An alanine-rich helix offers a binder little to hold. Its methyl groups make a shallow, nonpolar surface with few partners for hydrogen bonds, so recognition must come from close fit and from the polar groups nearby. This site on an NAD(P)H-dependent oxidoreductase from Actinomycetes poses that problem: a helix carries A71, A72, A75, A78 and A79 alongside H74 and K76, and loops bring in P65, V66, F110 and V117.

The target: MTHVHVVYAHPSEQGFTREVLGAFLSGLDEAGLTYTLSDLYAMDFRSELTRAEYERESGHRTDVPVPEDIAAEHAKLAAADVWVFLYPVWWADCPARLKGWFDRVWTVGFAYKPAGVCVARKALVLCTAGYSIADLEASGATRR

The starting binder, a nanobody: EVQLVESGGGLVQAGGSLRLSCVASGIDANLNYMAWYRQPPGNERDWVATIVYDYPDYADSVKGRFTVSRDNAKNTLYLQMNSLEPEDTATYYCWDLQNEIWGQGTLVTVSS

The two are predicted to dock like this:
């Protein structure tokens, strides 16, 4: 049975991105797929890499456990056949909380040794945008 | 290179218990990112449990009945299976996420 892990990053419980999440999860249910969800704002997921976390990484200290919240994310990712990242595009990038999730979750001993078989083929990015190209060019936010 | 060998499978009556072992060997062997999977007869391999350092997680179907643990001194991962049901009948495999290595499996048969 295919199992999907969804990492969702949006602060509002209403709006288009939340509706996309709802539709996506309903689609998984209709397809008979199981899933787990990391709702980073509902979890109040801590975005900032601490000095201790940095020192663990820079020293390649795999003998030192990752923090409990990171271990929980690793377990959910490892149990899934497919990873889905669902978020709004803010300032031509992902929200800071999702960036922080990557900074803290992509550790030595986990991310640098992904199961190479299907991991890259099983990652999906779903993102939403609320600005036209004209709006972005007028604001000066467009990157070439 | 890392090798994993499962043992402890066998025939058990419903309601019974078994403890599976997975011994890791090799120069880079460790137990920091380990999982248990099972393959029921004629079916695909299903996730059972994962342990990351000291933090276990379990499939809903086994939560409360199965416990994963390890003994780092013996380089051994354990799966304690209690309140076994016929639906738990499968070949059980340990999986090393870091080295991407499967064990050979151990058969568990739960009779009604």
């Amino acid at each position: 049975m295919t199992h999907v892990h969804v990492v969702y990053a949006h602060p509002s419980e209403q709006g288009f991105t939340r509706e996309v999440l709802g539709a996506f999860l309903s689609g998984l249910d209709e397809a008979g797929l199981t899933y787990t969800l990391s709702d980073l704002y509902a979890m109040d997921f801590r975005s900032e890499l601490t000095r201790a976390e940095y020192e663990r990484e820079s020293g390649h200290r795999t003998d030192v456990p990752v923090p409990e919240d990171i271990a929980a994310e690793h377990a959910k990712l490892a149990a899934a056949d497919v990873w889905v990242f669902l978020y709004p595009v803010w300032w031509a990038d992902c929200p800071a909380r999702l960036k922080g999730w990557f900074d803290r979750v992509w550790t030595v001993g986990f991310a640098y040794k992904p199961a190479g078989v299907c991991v890259a083929r099983k990652a999906l990015v779903l993102c939403t945008a609320g600005y036209s190209i004209a709006d972005l060019e007028a604001s000066g936010a467009t990157r070439r | 290179e890392v090798q994993l060998v499962e043992s402890g499978g066998g025939l058990v009556q419903a309601g019974g218990s078994l403890r599976l072992s997975c011994v890791a060997s090799g120069i880079d062997a460790n137990l920091n990112y380990m999982a248990w999977y099972r393959q029921p007869p004629g079916n695909e391999r299903d996730w059972v449990a994962t342990i990351v350092y000291d933090y276990p997680d379990y499939a809903d179907s086994v939560k409360g009945r199965f416990t994963v643990s390890r003994d780092n001194a013996k380089n051994t991962l354990y799966l304690q299976m209690n309140s076994l049901e016929p639906e738990d009948t499968a070949t059980y495999y340990c999986w090393d996420l870091q080295n991407e290595i499967w064990g050979q499996g151990t058969l568990v048969t739960v009779s009604s």

Residues are numbered sequentially along each chain, not by an antibody scheme. Every structure and outcome here is a computed prediction, with no binding measurement behind it.

At the start, the binder's Y33 meets target H74 and F110, while its W47, T50, V52, Y55 and L97 cover the helix. Binder N32 and Y53 hydrogen-bond to the stretch preceding the helix, and Q98 to the backbone of target G109. Each trial edits the template, meaning the best design so far, and is judged against it.

## Trial 1: Q98L

When Q98L is modeled, the complex with the target is stabilized. This CDR3 glutamine gives up its hydrogen bond to target G109, and the leucine lies against target F110, G116 and C118. Burying nonpolar surface plausibly repays the lost bond, though the pose also shifts: binder Y55 gains target P67 while binder W47 leaves target A79. The variant becomes the template.

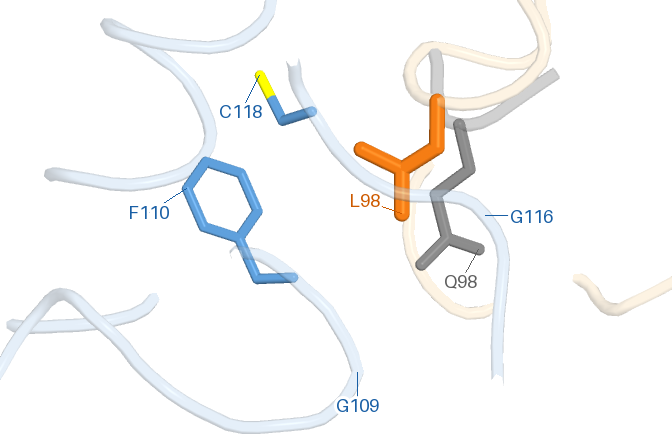
Q98L near target G109, F110, G116 and C118, with the old binder laid onto the new pose, the old side chain gray, the new one orange and target residues blue. These views use one predicted model apiece and draw its polar contacts as dashes; the text follows the consensus of the predictions, so the two can differ.

## Trial 2: Y33F

Under Y33F, the predicted affinity moves sharply downward. In CDR1, Y33 both hydrogen-bonds to target H74 and rests against H74 and F110. Phenylalanine keeps the ring without the hydroxyl, and the model finds no reliable placement for the binder. The hydroxyl's bond therefore appears to be an important anchor, and Y33 stays.

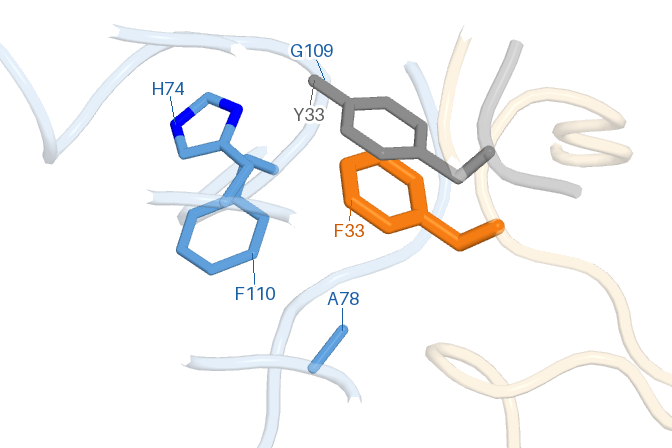
Y33F beside target H74, A78, G109 and F110.

## Trial 3: Y33D/Y55R

Y33D/Y55R is likely a major setback. Charged groups replace both the ring at target H74 and F110 and the CDR2 ring lying over target P67, E68 and A71. No dependable pose emerges, so the damage cannot be divided between the edits. Neither is kept.

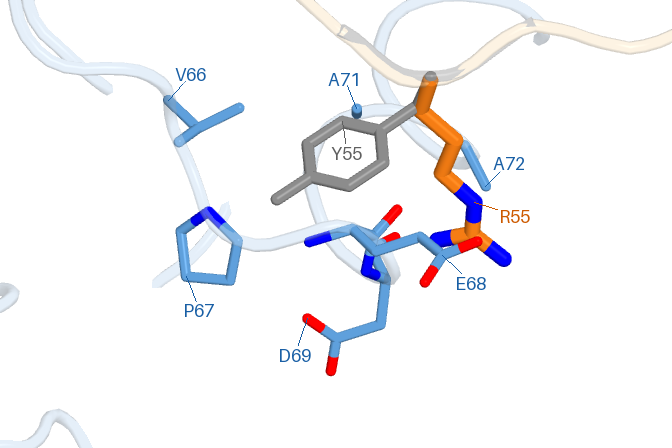
Y55R near target P67, E68 and A71, with the variant laid onto the template's pose.

## Trial 4: L98D

Under L98D, predicted binding is much worse. The leucine's contacts with target F110, G116 and C118 give way to an uncertain pose. A carboxylate is costly to strip of water, and this largely nonpolar patch probably offers little in return. L98 remains.

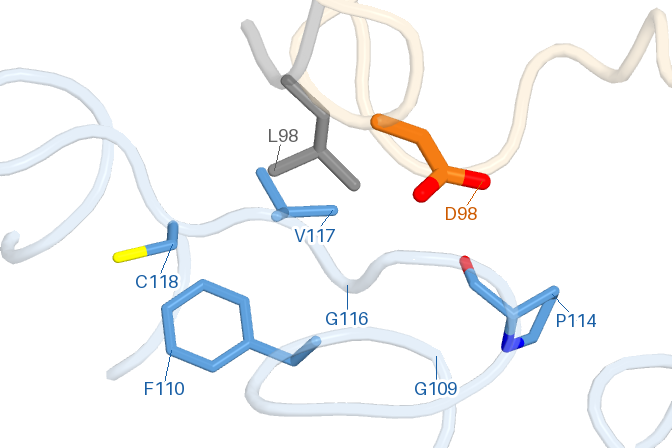
L98D beside target F110, G116, V117 and C118.

## Trial 5: Y53V

When introduced into this binder, Y53V severely impairs modeled binding. The CDR2 tyrosine hydrogen-bonds to target R56 and the T62 backbone and leans on P65 and V66. With valine, the binder has no convincing position. A short side chain with no polar group presumably cannot engage this loop, and the edit is dropped.

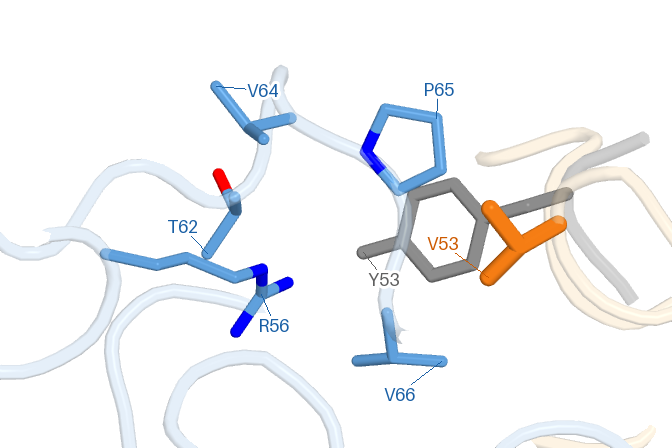
Y53V near target R56, T62, P65 and V66, with the variant laid onto the template's pose.

## Trial 6: Y33V

Y33V greatly weakens predicted binding. Valine has neither the hydroxyl that bonds to target H74 nor the flat face that meets F110, and the pose becomes unreliable. Nonpolar character alone seems insufficient here, so the template stands.

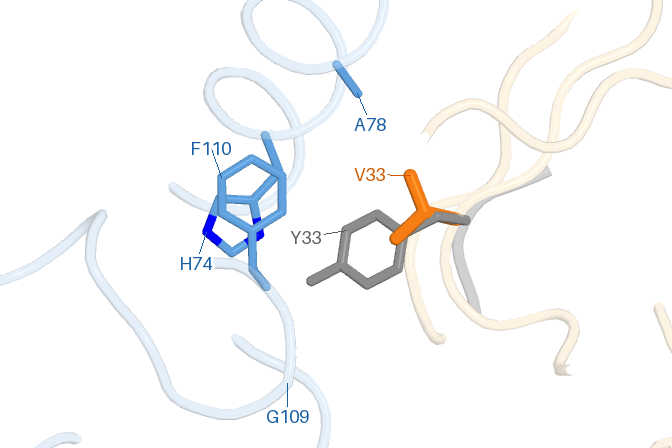
Y33V beside target H74, A78, G109 and F110.

## Trial 7: L97R/L98I

When L97R/L98I is modeled, the complex is destabilized. In CDR3, R97 keeps the leucine's contact with target A78, adds C118 and hydrogen-bonds to the backbones of A78 and V119. I98 retains target G116 and C118 but loses F110, and the pose shifts. The new bonds may not repay that loss or the cost of desolvating arginine, but neither edit is tested alone. Both are set aside.

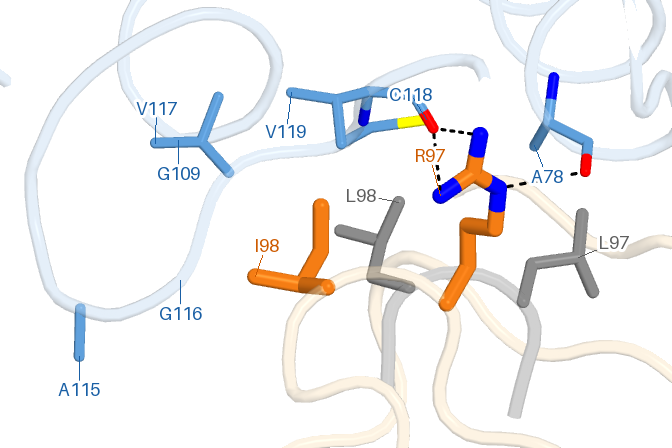
L97R/L98I beside target A78, G116, C118 and V119.

## Trial 8: Y33N

Under Y33N, the computed affinity falls steeply. Asparagine can form hydrogen bonds, yet no trustworthy pose survives the loss of the tyrosine's contacts with target H74 and F110. The position seems to need its polar group held at the far end of a ring. Y33 is retained.

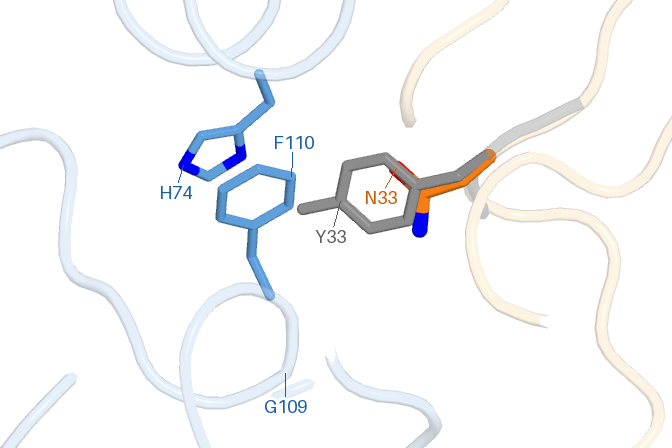
Y33N near target H74, G109 and F110, with the variant laid onto the template's pose.

## Trial 9: L97E

L97E is likely a serious setback. The leucine sits against target A78, and with glutamate the model cannot place the binder with any assurance. A methyl group and the nearby backbone carbonyls would be poor company for a negative charge. The template is unchanged.

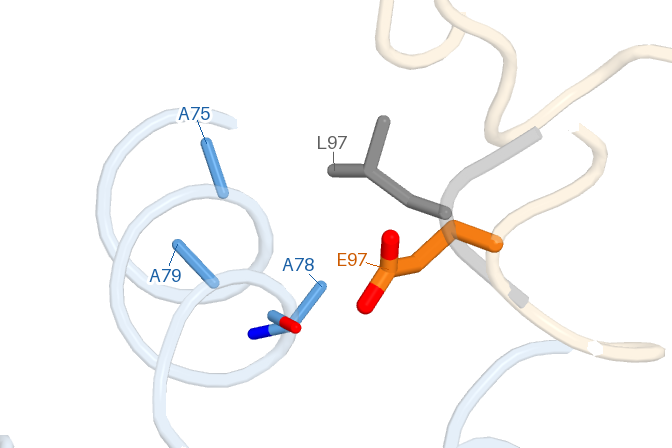
L97E beside target A75, A78 and A79.

## Trial 10: Y55P/L97I

Under Y55P/L97I, modeled binding is far worse. Proline removes the ring covering target P67, E68 and A71 and may distort CDR2, while isoleucine moves a branch closer to the backbone opposite target A78. Without a credible pose, either could be responsible, and both are discarded.

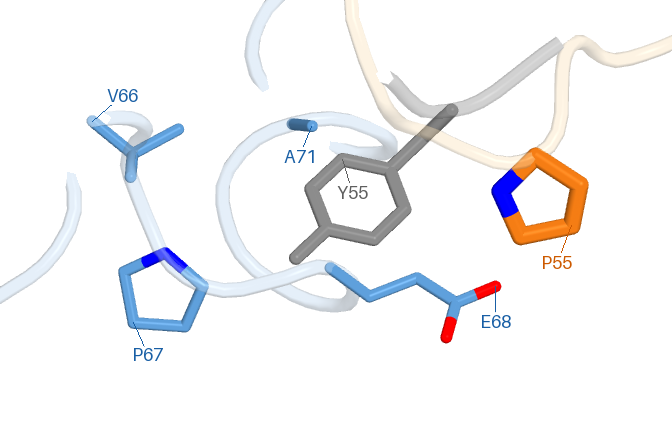
Y55P near target V66, P67, E68 and A71, with the variant laid onto the template's pose.

## Trial 11: D57L

When introduced into this binder, D57L improves predicted binding. The CDR2 aspartate has no lasting contact with the target, whereas leucine settles against target A75 and K76, probably using the lysine's hydrocarbon stem as nonpolar surface.

The pose shifts too. In the binder's framework, D46 hydrogen-bonds to the backbone of target M1, and W47 meets target H3 and A79. Binder Y53 loses its bonds to target R56 and T62, and Y55 leaves target P67. The gain may reflect this whole reseating, and the variant becomes the template.

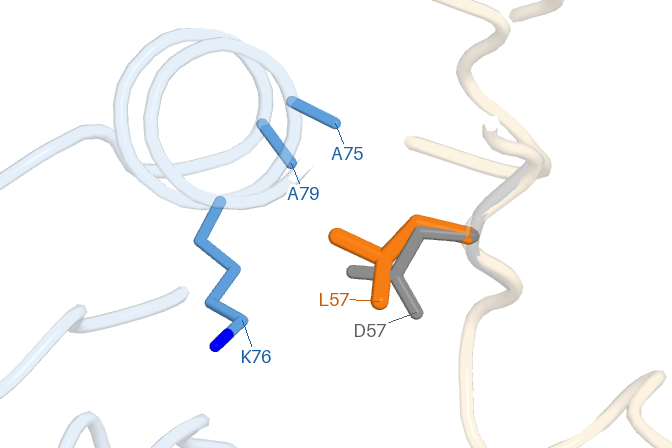
D57L near target A75, K76 and A79, with the old binder laid onto the new pose.

## Trial 12: Y33Q/Y55T

Y33Q/Y55T markedly weakens predicted binding. Q33 bonds to the backbone of target G109 but abandons H74 and F110, while T55 keeps target A71 and A72 and loses A75. Binder Y53 recovers its bonds to target R56 and T62, to no avail. Earlier trials make position 33 the likelier cause, although this pair cannot establish it. Neither edit is carried forward.

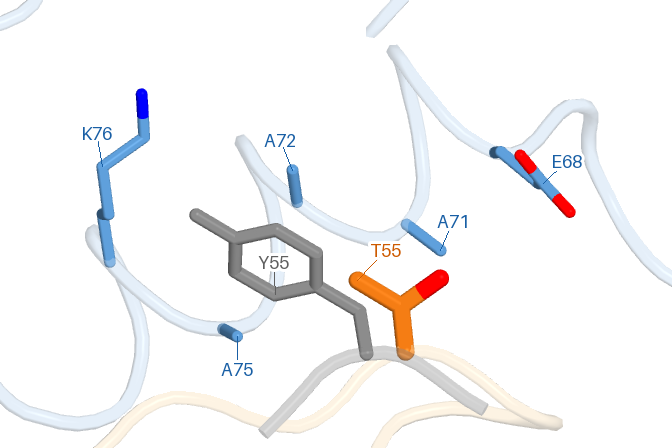
Y55T beside target A71, A72 and A75.

## Trial 13: Y53Q/L97Y

When Y53Q/L97Y is modeled, the complex gains stability. Q53 keeps the tyrosine's contact with target P65 and exchanges packing against V66 for a hydrogen bond to its backbone. Y97 still covers target A78 and extends to V117. An amide suits an exposed peptide group, and a broad ring can span two nonpolar side chains, so either edit could contribute. Both enter the template.

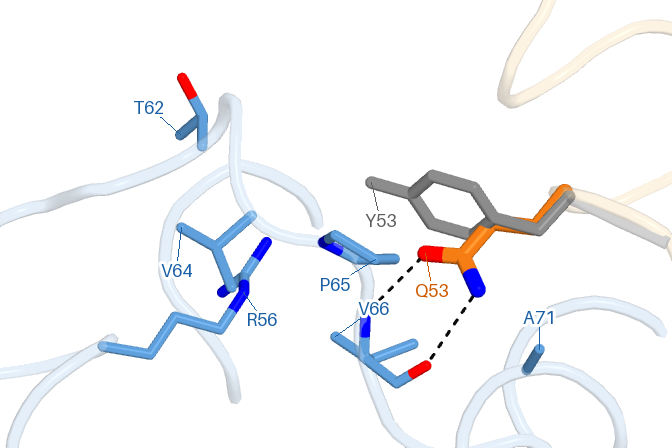
Y53Q beside target P65, V66 and A71.

## Trial 14: Y55R/L98D

Under Y55R/L98D, the predicted affinity moves downward. R55 retains target A71 and A72 but not A75. L98, which by now rests on target V117, becomes an aspartate that only grazes G116 and V117. The loss agrees with the earlier result for L98D alone, though the arginine's share is unknown. The template stands.

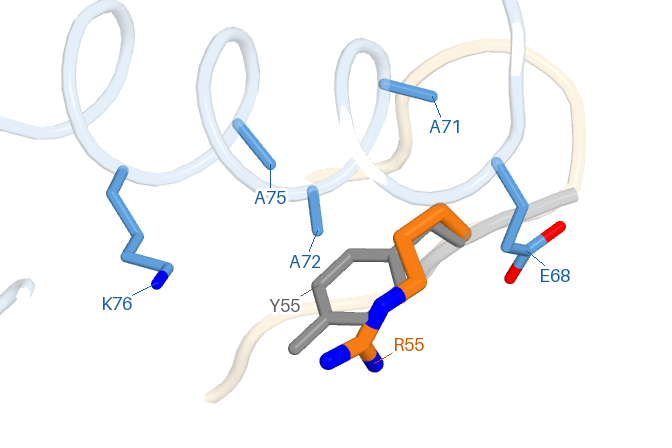
Y55R beside target E68, A71, A72 and A75.

## Trial 15: V52A/Y97L

V52A/Y97L is likely a setback. In CDR2, A52 holds target H74 and A75 but no longer reaches A71, and L97 holds target A78 but falls short of V117. A new bond from binder E44 to the backbone of target M1 does not make up the difference. Thinner packing is a reasonable explanation, with neither edit singled out. V52 and Y97 stay.

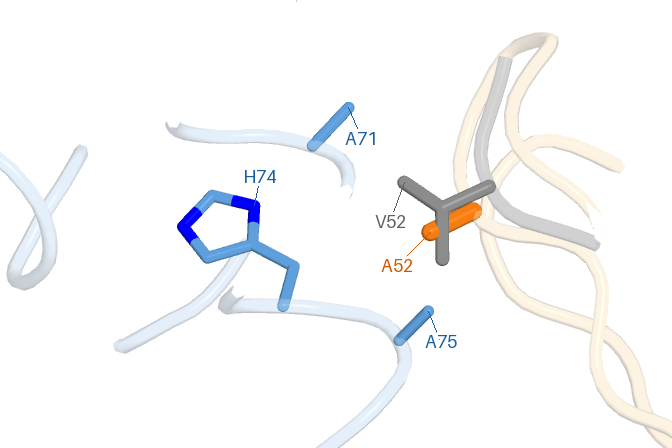
V52A beside target A71, H74 and A75.

## Trial 16: Y55H

Under Y55H, predicted binding is essentially unaffected. The smaller ring keeps target A71 and A72 and gives up A75, which suggests that this last contact adds little. With no clear gain, the template keeps Y55.

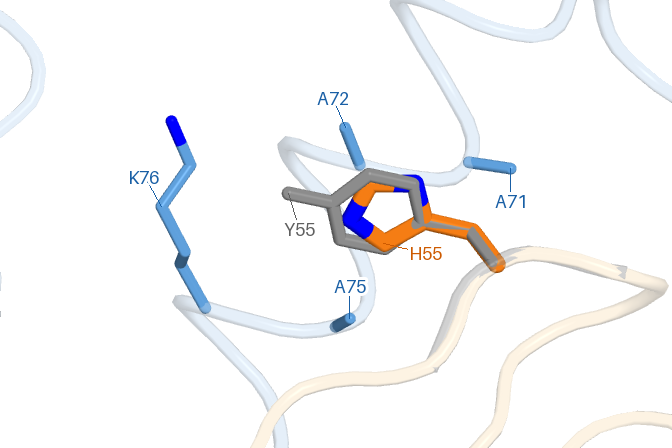
Y55H beside target A71, A72, A75 and K76.

## Trial 17: Y55M

When introduced into this binder, Y55M has little effect on modeled binding. Methionine also covers target A71 and A72, trading A75 for E68. A flexible chain apparently serves about as well as a ring on this shallow surface. Y55 again remains.

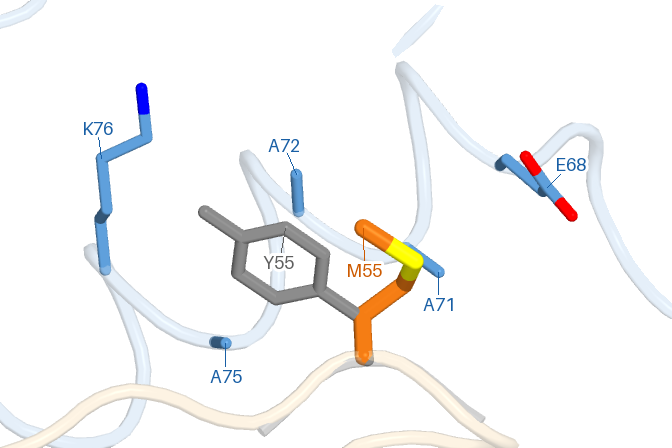
Y55M beside target E68, A71, A72 and A75.

## Trial 18: Y33F/Y55W

Y33F/Y55W weakens computed binding. F33 lies against target H74, F110 and V117 but cannot hydrogen-bond to the histidine, while W55 covers target E68, A71 and A72, much as methionine does. The missing hydroxyl is the likelier cause, given Y33F alone, although tryptophan's effect is not isolated. Neither edit is adopted.

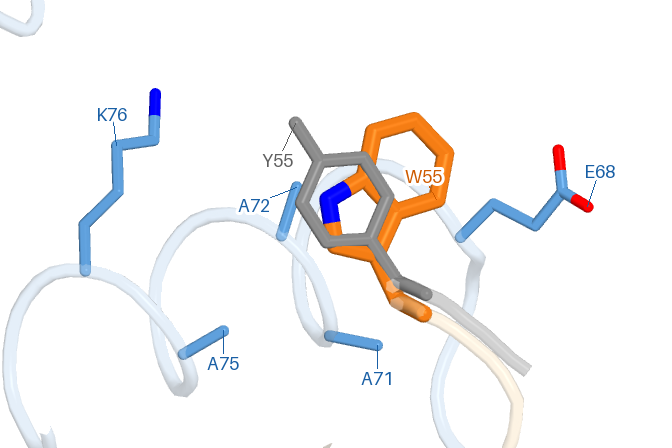
Y55W beside target E68, A71, A72 and A75.

## What this target wants

The best design comes from trial 13 and carries Y53Q/D57L/L97Y/Q98L. Its interface is modeled with confidence, and its predicted binding is far better than that of the starting nanobody.

Its sequence: EVQLVESGGGLVQAGGSLRLSCVASGIDANLNYMAWYRQPPGNERDWVATIVQDYPLYADSVKGRFTVSRDNAKNTLYLQMNSLEPEDTATYYCWDYLNEIWGQGTLVTVSS

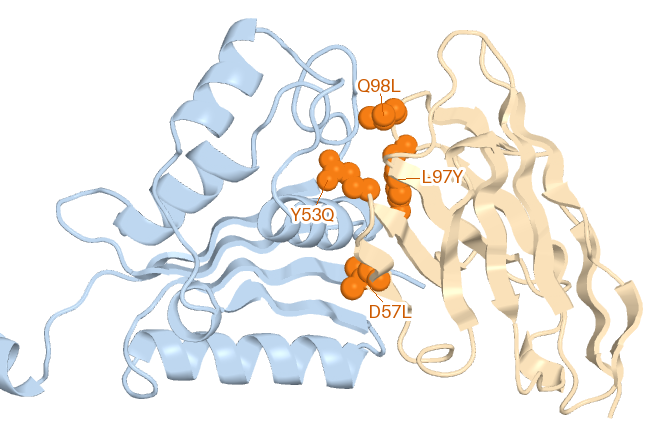
The whole final complex, with the target pale blue, the binder pale orange and the side chains that differ from the start as orange spheres.

The predictions favor a precise polar anchor surrounded by nonpolar packing. The anchor is binder Y33, with its ring against target H74 and F110 and its hydrogen bond to H74. Every variant that replaces it fares worse, even with phenylalanine.

Along the target helix, the favored design places W47, T50, V52 and L57 over the alanines and K76. Leucine is preferred to aspartate at binder position 57, despite the neighboring lysine. In CDR3, Y97 spans target A78 and V117, and L98 also rests on V117. Binder position 53 appears to need reach and a polar end for the loop at target P65 and V66, as glutamine provides, though its benefit is seen only together with Y97. Position 55 is more permissive, with tyrosine, histidine and methionine covering target A71 and A72 about equally well.

The predictions argue against acidic residues at binder positions 97 and 98, valine at 53, and trimming 52 and 97 together. They also caution against valuing hydrogen bonds for their own sake: on this surface, variants can gain them and still lose predicted affinity when packing or the bond to target H74 is given up.